# Shaping an antibody interface against an EthD domain protein

The starting design was an antibody Fv that sat across helices and a strand of its target, a bacterial EthD domain-containing protein, with the heavy chain making most of the contacts. All structures and binding effects described here, however plausible, were computed and not measured.

Target sequence: MYRLIVCYGHPDSRTAFDQYYHSTHRPLADKIPGVRQWHAGKCTTPDGSKPPYYLVAELVFDSKHAMEAGLASPEGQAAAADIDNFATGGVTMLITDDWTTADSRESR

Starting design: VH: QVQLVQSGAEVKKPGASVKVSCKAFGYTFAFYQFHWVRQAPGQGLEWVGWIDPFVSVTRYAQKFQGRVTMTRDTSISTAYMELSRLRSDDTAVYYCARADIGRGGSFRSWGQGTMVTVSS VL: DIQMTQSPSSVSASVGDRVTIACQASQYINIKLNWYQQRPGKAPQLLIYKASNLYSGVPSRFSGSGSGTDFTLTINSLQPEDFATYYCQQNLNQIYTFGGGTKLEIK

Computed backbone of the complex, before any changes:
């Protein structure tokens, strides 16, 4: 499984971020073709200190090709462009390929 | 932290092509649009286009359709702009810039510029 | 493409003056407008994004206002380092257009 990890920085307004994310961004992102699962959660730390990110989202795809096709699509491009409308704290993106405990130096 | 480093100055004749490079440092190249902006001597800024480096989606200003091609090589975090059928009014400094997310698609980070001179 | 008309094309002012620069879009762009400062021989630097938001580290004497088609950049107490060229830039629908620029010169 290939996963797109979207890490949102702390926004100027938590209320505005949450409202826009739920009402507008999530419906747009739901249209991205090839997404098997969508997960999102607000970040905390074990001691209550401020985490480096506000919210982390995870988009799960069957393969690298499926991810690339989904993100290149009109729906993927529209969802990516929409991030600017609410992500006032910025965004950091990562890709993960599912890892095994064996020596997984090459992912497919 | 974000740094954009461009290729060196070019001198070209009318009718030739030029390819300018822009290498990104300091974060994940593939996830942010790369833009190209030019400025002729003594003139204003002119947007050329952008590339989404992850999936190679592009958009060009109408003026440059058919003459500009934007590409990238993600393995070396480098974006490219190629302008063909050069003429003297293509003489300009060509900047790359990264669009910020959450900041109105604005250009926080710019390359140093590449002077392209087109003369006979 | 959306045209951006910037006025005046140049202005002469003294340190301490209040300067206002206008930018008009050929069609509705909401607040999708950014302002840049460019010193001679340098790449542009972001001042204001989304019409009115001051970028981090930019002095508070800079402000932006407007929405729709009419936008304004204001410098309330001009400093020697503010003599530069200023550009507005719209990006509605991921298509970018710059205004023609305003050169701010010392009197």
């Amino acid at each position: 499984m290939y996963r797109l990890i979207v890490c949102y920085g702390h926004p100027d307004s938590r209320t505005a971020f949450d409202q826009y994310y739920h009402s507008t961004h999530r419906p747009l992102a739901d249209k991205i073709p090839g997404v098997r699962q969508w997960h999102a959660g607000k970040c905390t730390t074990p001691d209550g200190s401020k985490p480096p990110y506000y919210l982390v989202a995870e988009l799960v795809f069957d393969s690298k090709h499926a991810m690339e096709a989904g993100l290149a699509s009109p729906e993927g491009q529209a969802a990516a462009a929409d991030i600017d409308n609410f992500a006032t704290g910025g965004v950091t993106m990562l890709i993960t390929d599912d890892w095994t405990t064996a020596d997984s130096r090459e992912s497919r | 932290q974000v740094q954009l480093v461009q290729s060196g100055a070019e001198v070209k004749k009318p009718g030739a092509s030029v390819k300018v490079s822009c290498k990104a440092f300091g974060y994940t190249f593939a996830f942010y649009q790369f833009h190209w902006v030019r400025q002729a001597p003594g003139q204003g800024l002119e947007w050329v286009g952008w590339i989404d480096p992850f999936v190679s989606v592009t958009r060009y200003a109408q003026k440059f359709q058919g003459r500009v091609t934007m590409t990238r090589d993600t393995s070396i975090s480098t974006a490219y702009m190629e302008l063909s059928r050069l003429r003297s009014d293509d003489t300009a400094v060509y900047y790359c810039a990264r669009a910020d997310i959450g900041r109105g698609g604005s250009f926080r980070s710019w390359g140093q510029g590449t002077m392209v001179t087109v003369s006979s | 493409d959306i045209q951006m008309t910037q006025s005046p094309s140049s202005v002469s002012a003294s340190v301490g003056d209040r300067v206002t620069i206008a930018c008009q879009a050929s069609q509705y762009i909401n607040i999708k407008l950014n302002w840049y400062q460019q010193r001679p021989g340098k790449a542009p630097q972001l001042l204001i994004y989304k019409a009115s938001n001051l970028y981090s580290g930019v002095p508070s004497r800079f402000s932006g206002s407007g929405s729709g088609t009419d936008f304004t950049l204001t410098i309330n107490s001009l400093q020697p380092e503010d003599f530069a060229t200023y550009y507005c830039q719209q990006n509605l629908n991921q298509i970018y257009t710059f205004g023609g620029g305003t050169k701010l010169e010392i009197k």

Binder residues carry the prefix H: (heavy) or L: (light) and are numbered sequentially along each chain. Target residues have no prefix.

In CDR-H1, H:Phe31 lay against the target strand at Met93, Leu94 and Ile95. In CDR-H2, H:Phe54, H:Val55 and H:Val57 covered a helical surface around Leu71 and Ala72, while H:Asp52 hydrogen-bonded to Gln77. CDR-H3 placed H:Ile101 against Val91 and bonded to Asp84 through the backbone of H:Gly102 to H:Gly105. From the light chain, L:Lys32 bonded to Asn85, L:Lys50 bonded to the backbone of Asp84, and L:Gln94 rested on Ala81.

## The hydrophobic surface around Ile95

The first mutant, H:F54R, replaced a ring that lay against Met67, Leu71 and Ile95. Compared with the running best, then the starting design, it was predicted to reduce affinity sharply. The mutant could not be placed reliably on the target, probably because these nonpolar side chains offered nothing to offset the burial of arginine's charge.

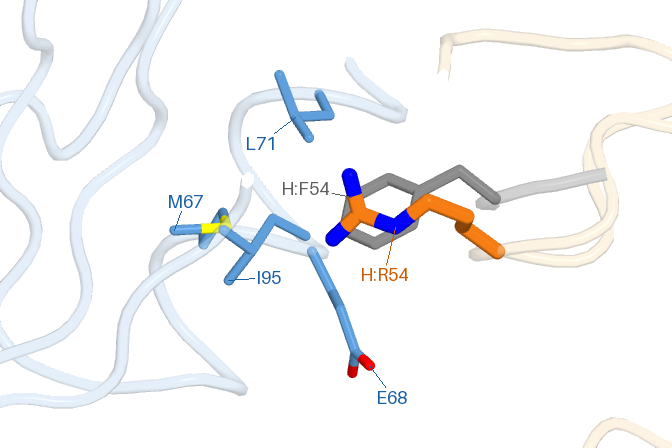
H:F54R beside Met67, Glu68, Leu71 and Ile95, with the old side chain gray, the new one orange and target residues blue. Here and below, any dashes link polar atoms that lie close in one sampled model; some don't hold up in repeat predictions, and the text doesn't count them.

H:F54L exchanged the same ring, with the same neighbors, for a smaller aliphatic side chain. Predicted binding after this mutation was much stronger, and the mutant became the running best. H:Leu54 only grazed Leu71 and Ile95, so added contact did not explain the gain. Leucine may have kept the site nonpolar while letting the surrounding loop settle more comfortably.

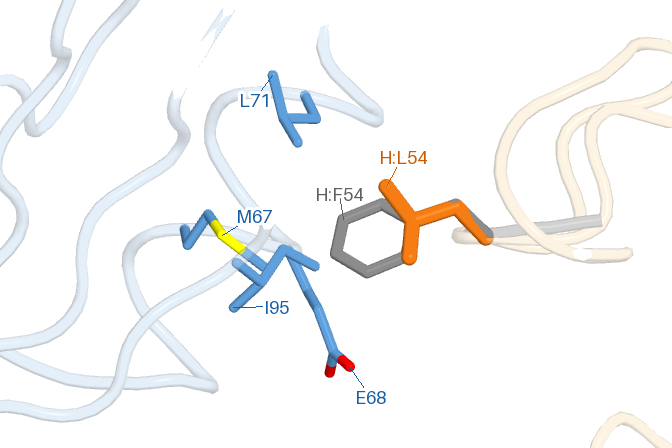
H:F54L with target residues Met67, Glu68, Leu71 and Ile95.

H:F31Y added a hydroxyl to the ring that covered Met93, Leu94 and Ile95. Once it was introduced, the Fv was expected to become a far weaker binder, and H:Phe31 stayed. No dependable bound arrangement emerged. A buried hydroxyl needs both room and a hydrogen-bond partner, and this patch may have lacked one or both.

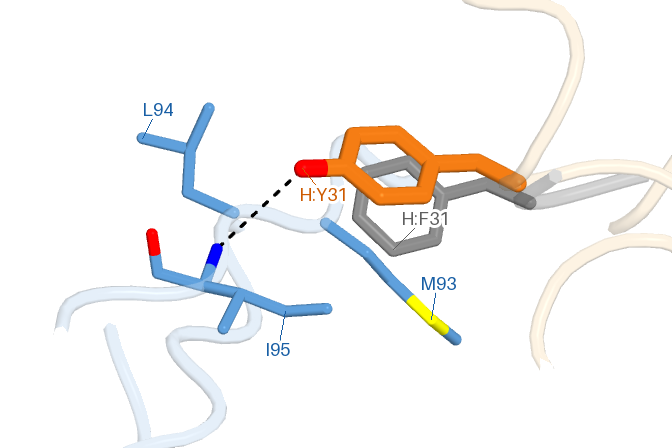
H:F31Y with target residues Met93, Leu94 and Ile95.

## CDR-H1 and the CDR-H2 contact with Gln77

H:F34I altered a CDR-H1 residue that had no lasting contact with the target. The computed affinity of this mutant, set against the running best, came out ahead, and the mutation was carried forward. H:Ile34 made no lasting contact either, so any benefit was presumably indirect, perhaps through the packing that supports the binding loops.

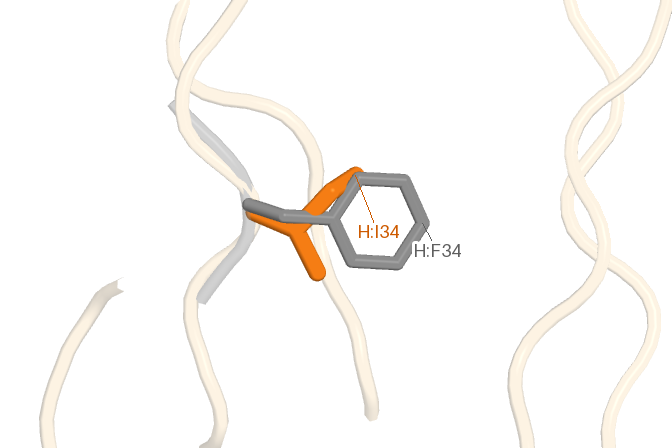
H:F34I, with no target residue near enough to be drawn.

H:D52E lengthened by one methylene the acidic side chain that bonded to Gln77. Following this mutation, the Fv was predicted to bind much more weakly, and aspartate was retained. H:Glu52 lost the hydrogen bond and merely brushed Gln77. Since the charge was unchanged, the likely difficulty was positioning the longer side chain within this version of the loop.

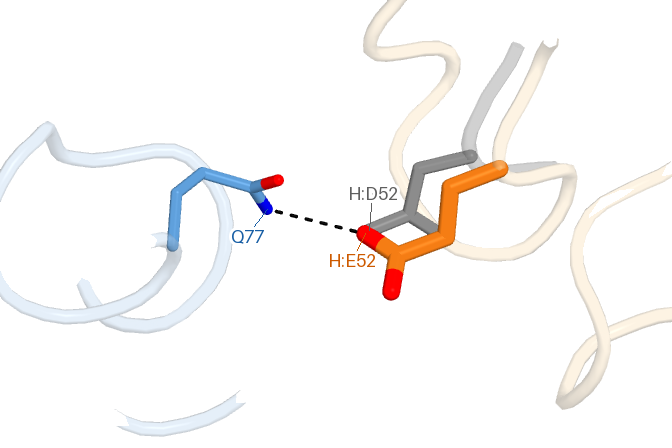
H:D52E with target residue Gln77.

## The helical surface and the loop around Asp84

H:V55S/H:D100Y changed a valine seated against Glu68, Leu71 and Ala72, together with a CDR-H3 aspartate at the fringe of Asp84. In modelled binding, the pair made the Fv far inferior to the running best, and neither mutation was kept. The complex was too uncertain for contacts to be assigned. Serine may have given up nonpolar contact, or tyrosine may have crowded CDR-H3, but their effects could not be separated.

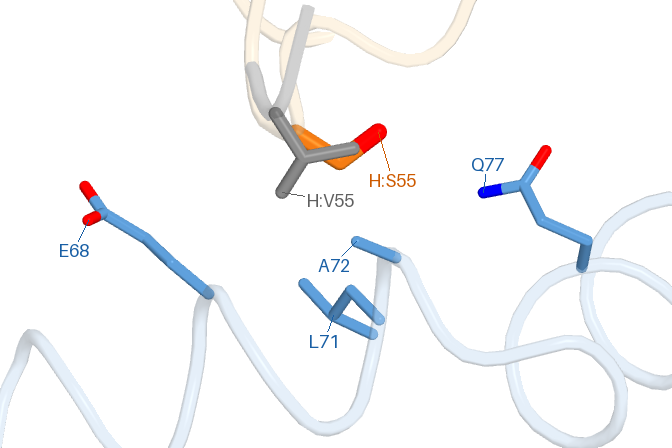
H:V55S with target residues Glu68, Leu71, Ala72 and Gln77.

H:D52E/H:V55T again lengthened the partner of Gln77, and also put threonine in place of the valine on Glu68, Leu71 and Ala72. Compared with the running best, the pair was predicted to roughly preserve affinity, and it was not adopted. This time H:Glu52 did bond to Gln77, while H:Thr55 held Leu71 and Ala72 but not Glu68. Because H:D52E alone had fared badly in the same background, threonine appeared to compensate. Its valine-like branching may have maintained the packing while allowing a shift that accommodated glutamate.

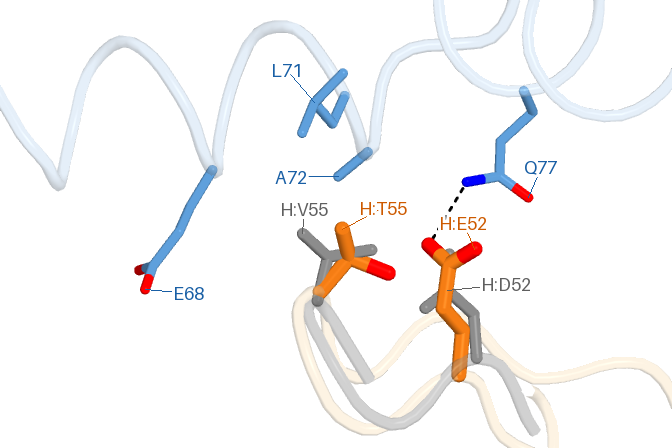
H:D52E/H:V55T with target residues Glu68, Leu71, Ala72 and Gln77.

H:V57T/H:G102S introduced hydroxyls at a valine touching Ala72 and Gln77 and at a glycine whose backbone bonded to Asp84. Computed binding after these mutations was much weaker, so the running best stood. No trustworthy binding geometry was found. Glycine can adopt backbone angles that are costly for serine, and threonine is less suited to burial than valine, so either change could have been responsible.

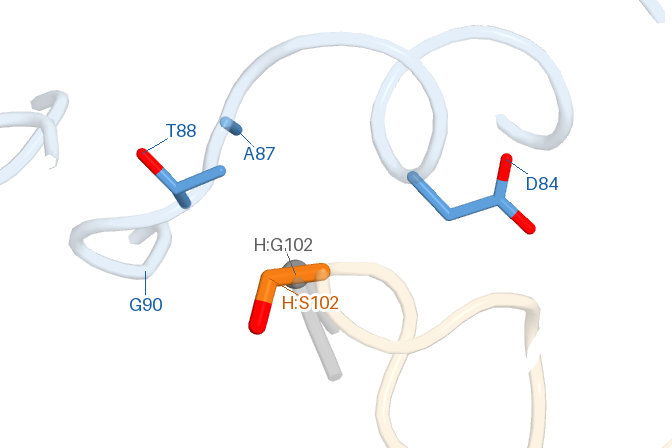
H:G102S with target residues Asp84, Ala87, Thr88 and Gly90.

H:V55I/H:G105A added one carbon to the valine on Glu68, Leu71 and Ala72, and one to another glycine bonded to Asp84. With both in place, the Fv became a far weaker binder in the prediction, and the pair was set aside. The mutated residues kept their contacts, but H:Asp52 and H:Val57 both lost their hold on Gln77. The extra bulk at one or both sites seemed to have displaced CDR-H2, showing how the cost of a mutation can fall on other residues.

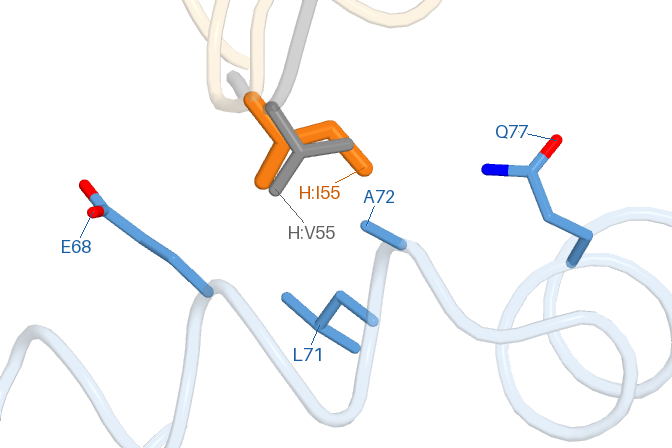
H:V55I with target residues Glu68, Leu71, Ala72 and Gln77.

H:I101R/H:G105M replaced an isoleucine, which by then touched Ile83 as well as Val91, and the same Asp84-bonded glycine. Set against the running best, this mutant came out ahead in predicted affinity, and both mutations were carried forward. H:Arg101 kept the isoleucine's contacts and also reached Met93. H:Met105 retained the backbone bond and laid its side chain against Asp84. Either enlarged contact could have helped, and position H:105 evidently did not require glycine.

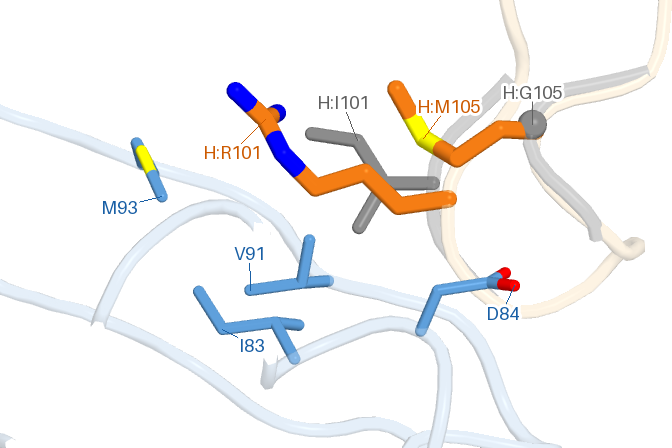
H:I101R/H:G105M with target residues Ile83, Asp84, Val91 and Met93.

## The patches at Leu71 and Val91

H:V55Y put an aromatic ring where valine met Glu68, Leu71 and Ala72. Following this mutation, the Fv was expected to bind far more weakly, and valine stayed. Its position on the target could no longer be established. The helix probably lay too close to the loop to admit so large a side chain.

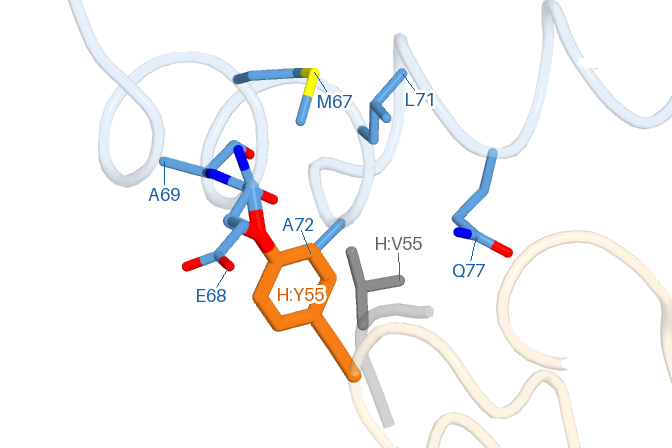
H:V55Y with nearby target residues, including Glu68, Leu71 and Ala72.

H:Y32H/H:R101I changed a tyrosine that skimmed Val91 and restored isoleucine where arginine touched Ile83, Val91 and Met93. In terms of predicted binding, the pair made the Fv superior to the running best, which it replaced. H:His32 had no persistent target contact, and H:Ile101 held Ile83 and Val91 without reaching Met93. These contacts did not account for the gain, and neither mutation could be credited alone. Arginine was, however, dispensable in this background.

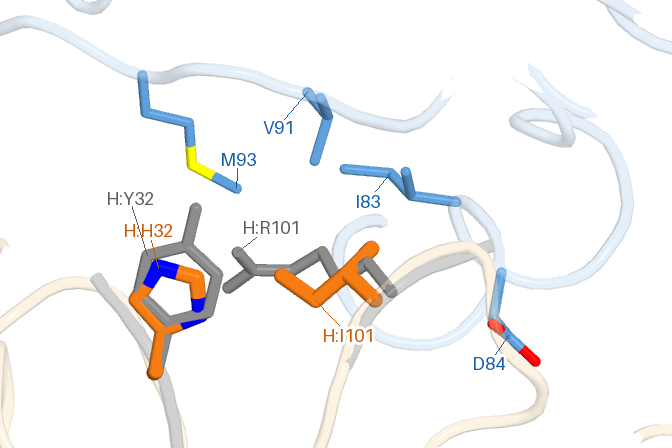
H:Y32H/H:R101I with target residues Ile83, Asp84, Val91 and Met93.

H:W50N/H:V55W removed a tryptophan in marginal contact with Gln77 and installed another in place of the valine on Glu68, Leu71 and Ala72. Relative to the running best, the pair was predicted to reduce affinity greatly, and it was dropped. No credible complex was obtained. Crowding by H:Trp55 would agree with the tyrosine result, although losing H:Trp50 might also have deprived the loop of support.

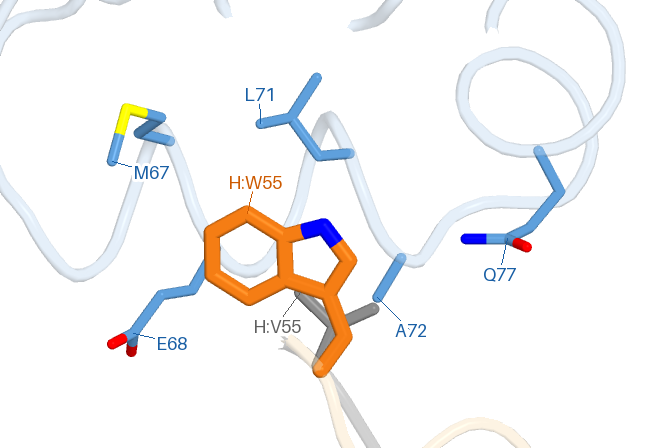
H:V55W with target residues Met67, Glu68, Leu71, Ala72 and Gln77.

## The CDR-H3 backbone and the tip of CDR-H2

H:G104R placed a long, charged side chain on a glycine whose backbone bonded to Asp84. Modelled binding after the mutation was much weaker, and glycine was kept. H:Arg104 made only glancing contact with Asp84, and the bond from H:Gly102 disappeared too. Although arginine might seem a natural partner for aspartate, the loop apparently needed glycine here to present its backbone to the acid.

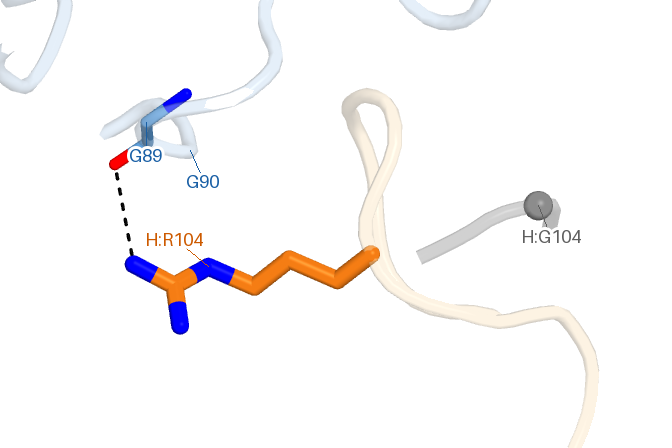
H:G104R with target residues Gly89 and Gly90, the old binder laid onto the new pose.

H:V55G removed the side chain that rested on Glu68, Leu71 and Ala72. Once it was gone, the Fv was predicted to become a far weaker binder, and the running best was unchanged. The mutant had no well-defined placement on the target. Glycine probably both emptied the contact and loosened the loop.

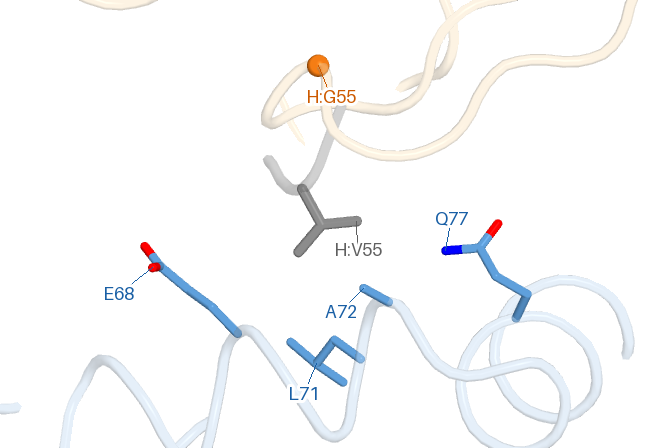
H:V55G with target residues Glu68, Leu71, Ala72 and Gln77, the mutant laid onto the earlier design's pose.

H:V55A trimmed the same helix-facing valine to a methyl group. Its computed affinity came out behind that of the running best, though less severely than with glycine, and it was not kept. H:Ala55 still met Leu71 and Ala72 but lost Glu68, while H:Leu54 settled against Leu71. The methyl group seemingly supplied only part of valine's packing.

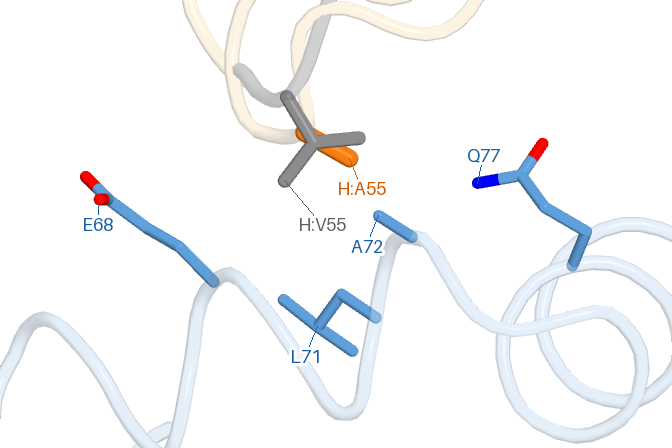
H:V55A with target residues Glu68, Leu71, Ala72 and Gln77.

## The interface as a whole

The best design overall carried H:Y32H/H:F34I/H:F54L/H:G105M. It was predicted to bind far more strongly than the starting design, and its interface was modelled with confidence.

Final design: VH: QVQLVQSGAEVKKPGASVKVSCKAFGYTFAFHQIHWVRQAPGQGLEWVGWIDPLVSVTRYAQKFQGRVTMTRDTSISTAYMELSRLRSDDTAVYYCARADIGRGMSFRSWGQGTMVTVSS VL: DIQMTQSPSSVSASVGDRVTIACQASQYINIKLNWYQQRPGKAPQLLIYKASNLYSGVPSRFSGSGSGTDFTLTINSLQPEDFATYYCQQNLNQIYTFGGGTKLEIK

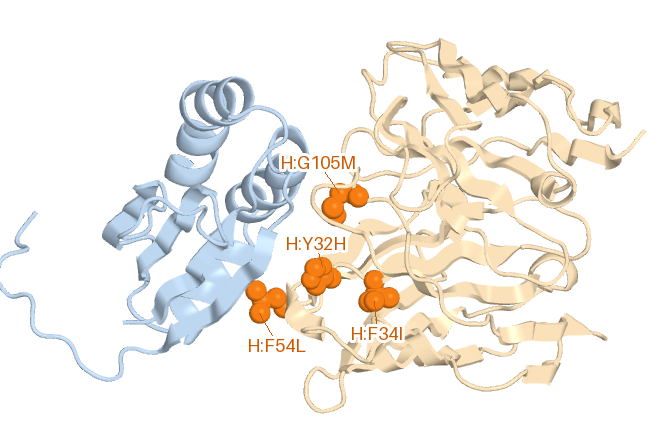
The whole final complex, with the target pale blue, the binder pale orange and side chains that differ from the start as orange spheres.

Against this target, the predictions favored closely sized nonpolar side chains: phenylalanine at H:31 on the strand, leucine at H:54, and valine at H:55 on the helix, with H:Val57 and H:Ile101 extending the contact. Gln77 was served by aspartate at H:52, with glutamate tolerated only alongside H:Thr55. Asp84 was held by the CDR-H3 backbone, which kept glycine at H:102 and H:104 but accepted methionine at H:105, while H:Arg103 also bonded to the backbone of Thr88. L:Lys32, L:Lys50 and L:Gln94 completed the interface but were never varied, and isoleucine was preferred to phenylalanine behind it at H:34.

The predictions argued against arginine at H:54 or H:104, a hydroxyl on the H:31 ring, and either aromatic or very small residues at H:55. They favored a binder that fitted the nonpolar patches without crowding them and kept its hydrogen bonds to both Gln77 and Asp84.